Design review: a nanobody against the molybdopterin synthase sulfur carrier subunit

This site on the molybdopterin synthase sulfur carrier subunit of Pyrenophora tritici-repentis posed a problem of mixed chemistry. Aliphatic and aromatic side chains lay among acidic and polar ones, so a binder had to cover nonpolar surface while leaving the polar groups either a partner or access to water.

Target sequence: MAPGKAPAGHFSILYFAAASTFTGKTSEHLPAPVRARHVFTMLEERYPGIGDKVLSSCAVTVNLEYVDIGEEDAEQQIEEGDEVAIIPPVSSG

Starting nanobody (VHH): QLQLVESGGGLVQAGGSMRLSCAASRNIISLIIGWHRQAPGKQRELVAKIFADRTRYADSVKGRFTISRDNTKNTVYLQMNSLKVEDTAVYYCAAFDFTTKEEYWGQGTQVTVSS

Predicted complex (target, then binder):
Amino acid sequence: MAPGKAPAGHFSILYFAAASTFTGKTSEHLPAPVRARHVFTMLEERYPGIGDKVLSSCAVTVNLEYVDIGEEDAEQQIEEGDEVAIIPPVSSG
Amino acid sequence: QLQLVESGGGLVQAGGSMRLSCAASRNIISLIIGWHRQAPGKQRELVAKIFADRTRYADSVKGRFTISRDNTKNTVYLQMNSLKVEDTAVYYCAAFDFTTKEEYWGQGTQVTVSS
């Protein structure tokens, strides 16, 4: 189910695969602005254990642009109306 | 190693339609794939991109262009309707593999919109 439009002052976050299983949601709205590197902190506070179980191996995108949370890209500000995706690795051959 | 091959470009009159195809040399399920374009004398710009059921479009093409994919054929499409002269450009297919953090580009296909 695609998320509805985020309320004022919020961004949308999409959870794929294991991220959806862990959070029990396919999407939600979270307060903006926030720096990309702080999204993981925000998620850990809301979903204890998500860091080790899911986030350590996932890719993050903002508006379908890859963001490397451990690098300079993590300084990117996530603004109202942005769409963040949490994408755990896909099983591959 | 991922190879991307664009096809479908050519000459079309303003107001017309055209569909571009981007065939990938392997499975595209875990890739962010999109189209960029470069008009003469301009910088390359994003046109559209897709991952899973999520898409993003440049403002200049919203409502006129539609990106889609067929995972069974490892192919991404760009349907371009209501074409304008300013859509004239070389269109490049590009993919990002977030597992390897590598970006791949096709050779480009020319789209020319005549008035």

All structures and binding effects here were predicted, not measured, and may be mistaken. Residues are numbered sequentially along each chain, not by an antibody scheme.

1. R54L changed a CDR2 arginine that lay against the target's Leu14 and Leu64 and formed a salt bridge with its Glu83. With leucine swapped in, the binder was predicted to bind much like the starting design, which was retained. Leucine kept both nonpolar contacts and added the target's Phe16, so extra packing may have offset the lost charge pair.

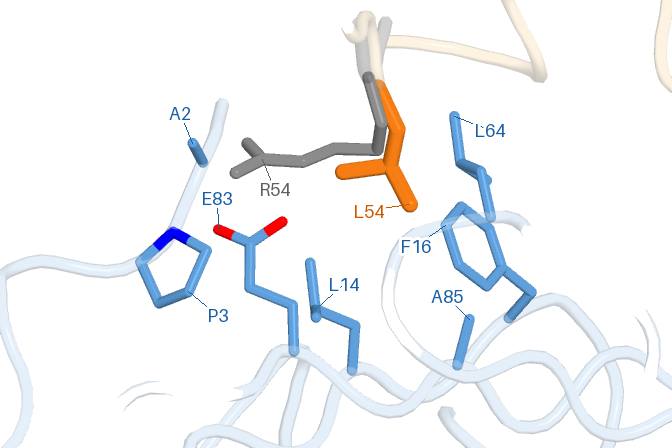
R54L is shown with the old side chain gray, the new one orange, and target residues including Leu14, Phe16, Leu64 and Glu83 blue. Each close-up shows one of several predicted models, with close polar atoms joined by dashes; only those that persist from model to model count as bonds in the text.

2. R56T shortened the CDR2 residue that rested on the target's Asn63. It amounted to a large downgrade in predicted binding and was set aside. No reliable pose emerged, leaving only the inference that threonine was too short to replace arginine or lacked its polar chemistry.

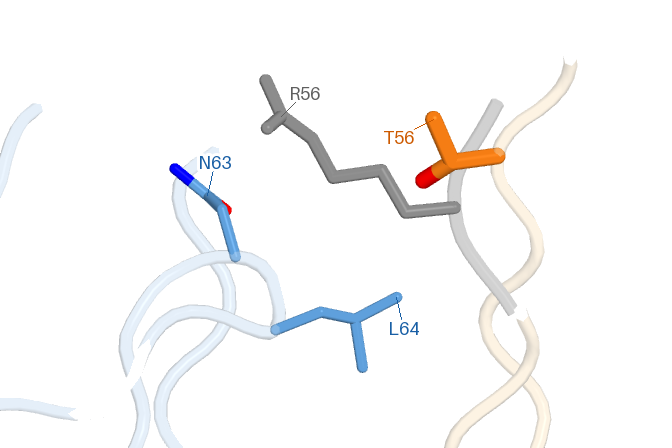
R56T is shown beside the target's Asn63 and Leu64.

3. K49E+F51R+R56H altered CDR2 more broadly. The binder's Lys49 had packed against the target's Leu64, hydrogen-bonded to its backbone and paired with the neighbouring Glu65, while binder Phe51 and Arg56 touched target Ile87 and Asn63, respectively. The mutant was expected to bind far more weakly than the starting design and was dropped. Its placement was uncertain. Repulsion from the target's Glu65 was plausible, but no single change could be blamed.

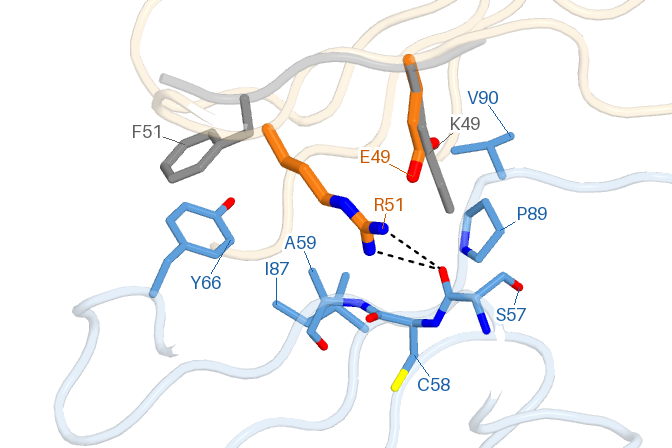
F51R and K49E are shown with target residues including Tyr66, Ile87 and Val90, the old binder laid onto the new pose.

4. S30F replaced a small CDR1 serine touching the target's Val90. With phenylalanine there, the nanobody ended up a weaker predicted binder, so serine stayed. The complex could not be modelled with confidence; the ring may have been too bulky beside this target loop.

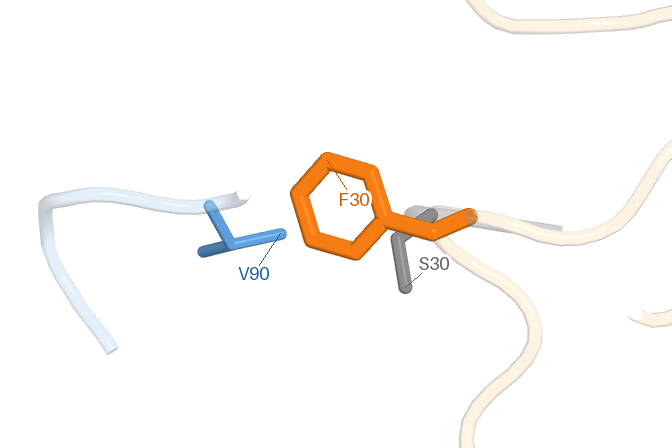
S30F is shown next to the target's Val90.

5. F51L+F98L+K101R spanned CDR2 and CDR3. The binder's Phe51 had touched target Ile87, its Phe98 target Ala59, Tyr66 and Ile87, and its Lys101 target Tyr66 and, through a salt bridge, Asp68. The combination was about neutral for predicted binding and was not adopted. Leu51 added the target's Leu64, Leu98 lost the target's Ile87, and Arg101 kept its partners while hydrogen-bonding to the target's Tyr66. Neither aromatic ring seemed essential in this combination.

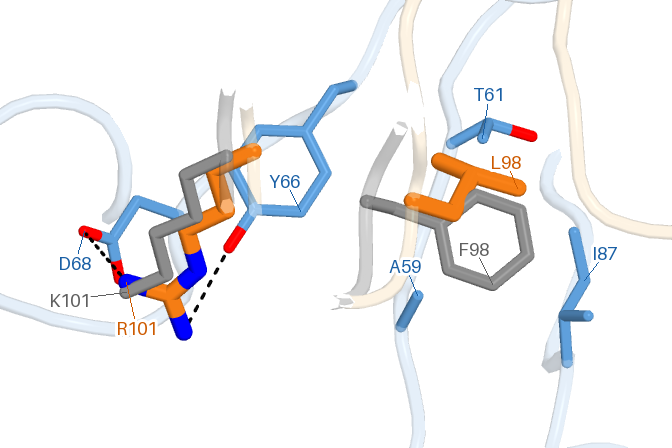
F98L and K101R are shown with the target's Ala59, Thr61, Tyr66, Asp68 and Ile87.

6. R56Q put a neutral amide in place of the arginine lying on the target's Asn63. The mutant was expected to bind much more weakly than the starting design and was discarded. It gave no dependable pose. Since neither glutamine nor threonine sufficed, arginine's reach or charged guanidinium probably mattered beyond simple polarity.

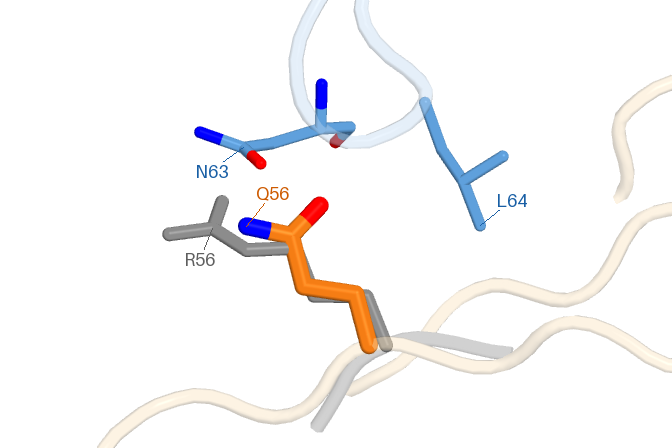
R56Q is shown near the target's Asn63 and Leu64.

7. K49D+F98W+K101R reversed the charge facing the target's Leu64 and Glu65, enlarged the ring on its Ala59, Tyr66 and Ile87, and exchanged the lysine by its Tyr66 and Asp68. These swaps left a far weaker binder in the prediction, and none was kept. No pose was trustworthy. K101R had appeared in a neutral mutant, so suspicion fell on the acid, the tryptophan or both.

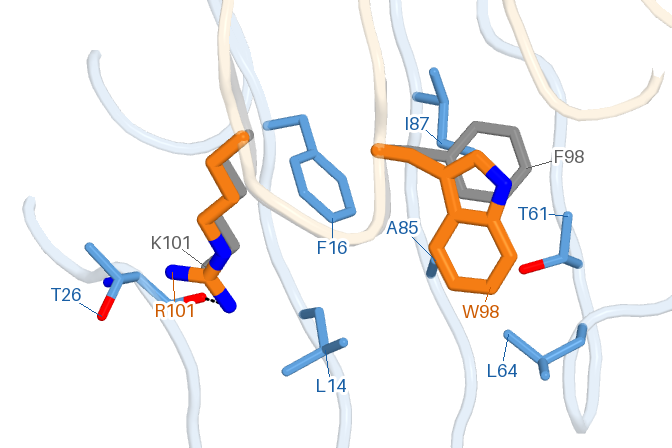
F98W and K101R are shown with target residues including Leu14, Phe16, Leu64 and Ile87, the old binder laid onto the new pose.

8. S30N exchanged the CDR1 serine against the target's Val90 for a somewhat larger polar residue. It was a slight upgrade to predicted binding and became the best design so far. Asparagine touched the same valine, so the contacts did not explain the gain.

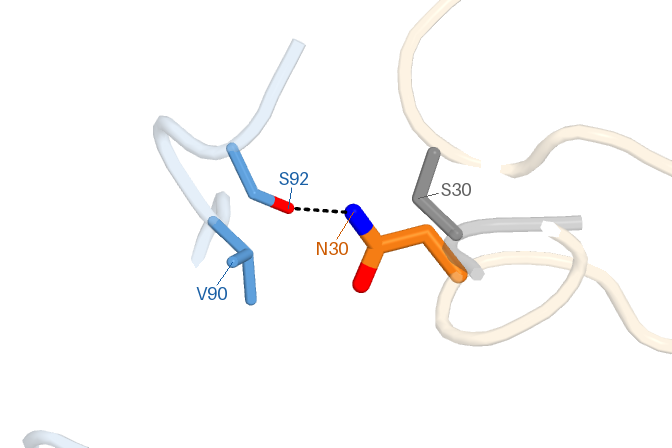
S30N is shown with the target's Val90 and Ser92.

9. F51L+R54L+F98L was made on the S30N design. There the binder's Phe51 touched target Phe16 and Ile87, its Arg54 target Ala2, Leu14, Leu64 and Glu83, and its Phe98 target Ala59 and Ile87. The mutant was expected to bind about as tightly as the best design so far, which stood. The leucines together covered the target's Leu14, Phe16, Ala59, Leu64, Tyr66 and Ile87, suggesting that this surface accepted aliphatic packing without preferring it.

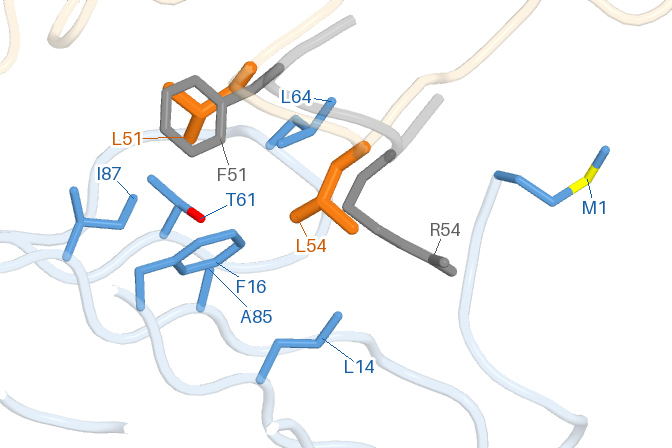
R54L and F51L are shown among target residues including Leu14, Phe16, Leu64 and Ile87.

10. I32V trimmed a CDR1 residue that only grazed the target's Thr61 and Leu64. With valine swapped in, predicted binding weakened, and isoleucine was retained. Valine made no persistent contact, and despite new contacts elsewhere, the binder's Phe96 and Phe98 lost the target's Tyr66 and Ala59, respectively. Isoleucine may have helped hold CDR3 in position.

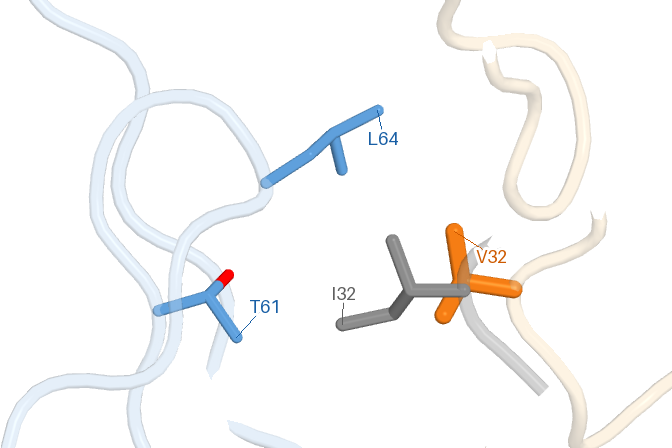
I32V is shown beside the target's Thr61 and Leu64.

11. I33V+F98L+T99F changed the binder's Phe98, which lay on the target's Ala59 and Ile87, along with CDR1 Ile33 and CDR3 Thr99, neither in lasting contact with the target. This was a large upgrade to predicted binding, and all three changes were carried forward. Val33 still made no steady contact, Leu98 added the target's Tyr66, and Phe99 reached the target's Ala59, Ile87, Pro88 and Pro89. Aromatic rings pack well on prolines, making this new coverage the likeliest reason, although T99F was never tested alone.

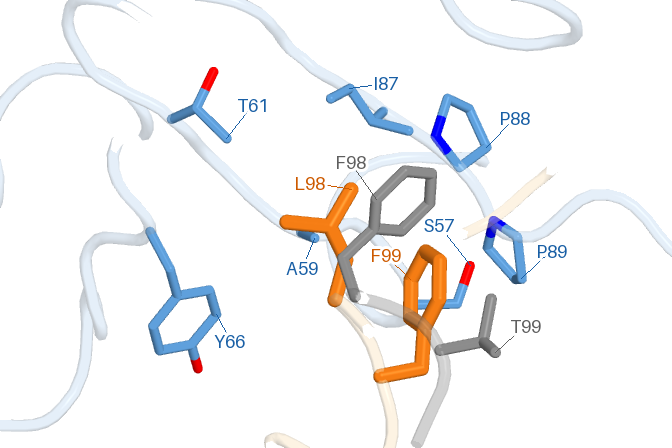
F98L and T99F are shown with target residues including Ala59, Tyr66, Ile87, Pro88 and Pro89.

12. I29L moved the branch point of a CDR1 side chain resting on the target's Val90. The mutant was expected to bind slightly more tightly than the best design so far and replaced it. Leucine kept that contact, and the binder's Arg56 gained a hydrogen bond to the target's Asn63, perhaps reflecting a small adjustment in fit.

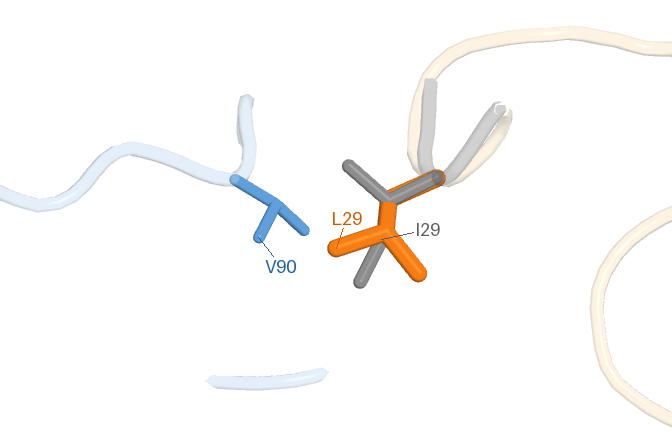
I29L is shown next to the target's Val90.

13. L98W enlarged the CDR3 leucine that sat against the target's Ala59, Tyr66 and Ile87. With tryptophan in place, the nanobody ended up a much weaker predicted binder, so leucine stayed. The indole also reached the target's Thr61 and Leu64, but binder Asn30 and Arg56 lost their hydrogen bonds to the target's Val90 backbone and Asn63, and binder Ala52 left the target's Phe16. Its bulk probably displaced the surrounding interface.

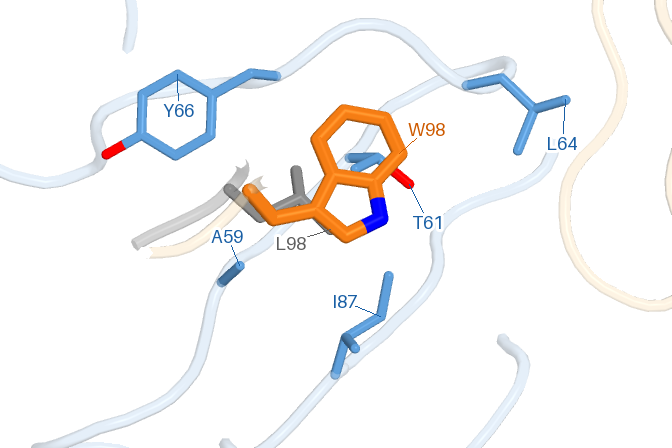
L98W is shown with the target's Ala59, Thr61, Leu64, Tyr66 and Ile87.

14. R54I removed the CDR2 arginine that touched the target's Ala2, Leu14 and Leu64 and paired with its Glu83. The change was roughly neutral for predicted binding and was not kept. Isoleucine lay on the target's Leu14, Phe16 and Leu64, as leucine had, again suggesting an even trade of charge pairing for nonpolar contact.

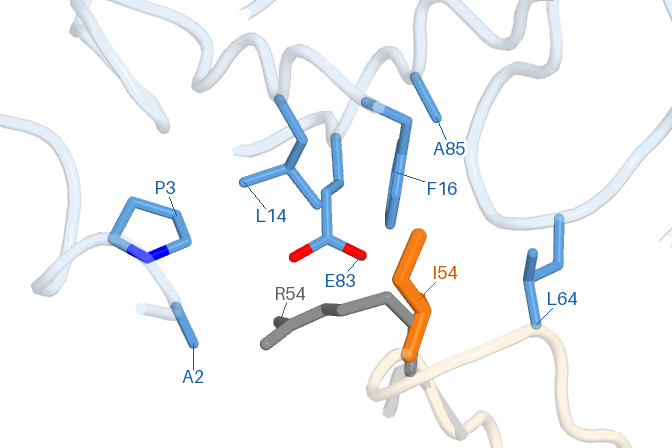
R54I is shown with target residues including Leu14, Phe16, Leu64 and Glu83.

The best design overall carried I29L+S30N+I33V+F98L+T99F. It was predicted to bind far better than the start, with a confidently modelled interface.

Final sequence: QLQLVESGGGLVQAGGSMRLSCAASRNILNLIVGWHRQAPGKQRELVAKIFADRTRYADSVKGRFTISRDNTKNTVYLQMNSLKVEDTAVYYCAAFDLFTKEEYWGQGTQVTVSS

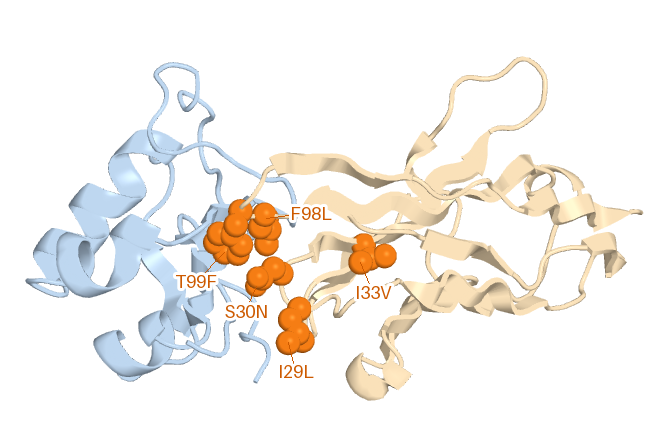
The final complex is shown with the target pale blue, the binder pale orange, and side chains differing from the start as orange spheres.

The predictions favored broad, well-fitted nonpolar coverage of the target's Ala59, Tyr66, Ile87, Pro88 and Pro89. In the binder's CDR3, that meant phenylalanine at 99 beside leucine at 98, a pairing that arrived with Val33, while Phe96 and Lys101 lay against the target's Tyr66. In CDR1, Leu29 and Asn30 were slightly preferred beside the target's Val90, and Ile32 was worth keeping despite its scant contact.

In CDR2, the predictions favored Arg56 at the target's Asn63 and, on evidence from combined changes only, Lys49 facing the target's Glu65. Binder position 54 accepted arginine, leucine or isoleucine, and position 51 accepted phenylalanine or, in combinations, leucine. The binder changes to avoid were shorter polar residues at 56, tryptophan at 98, phenylalanine at 30, valine at 32 and, less certainly, an acid at 49 or arginine at 51.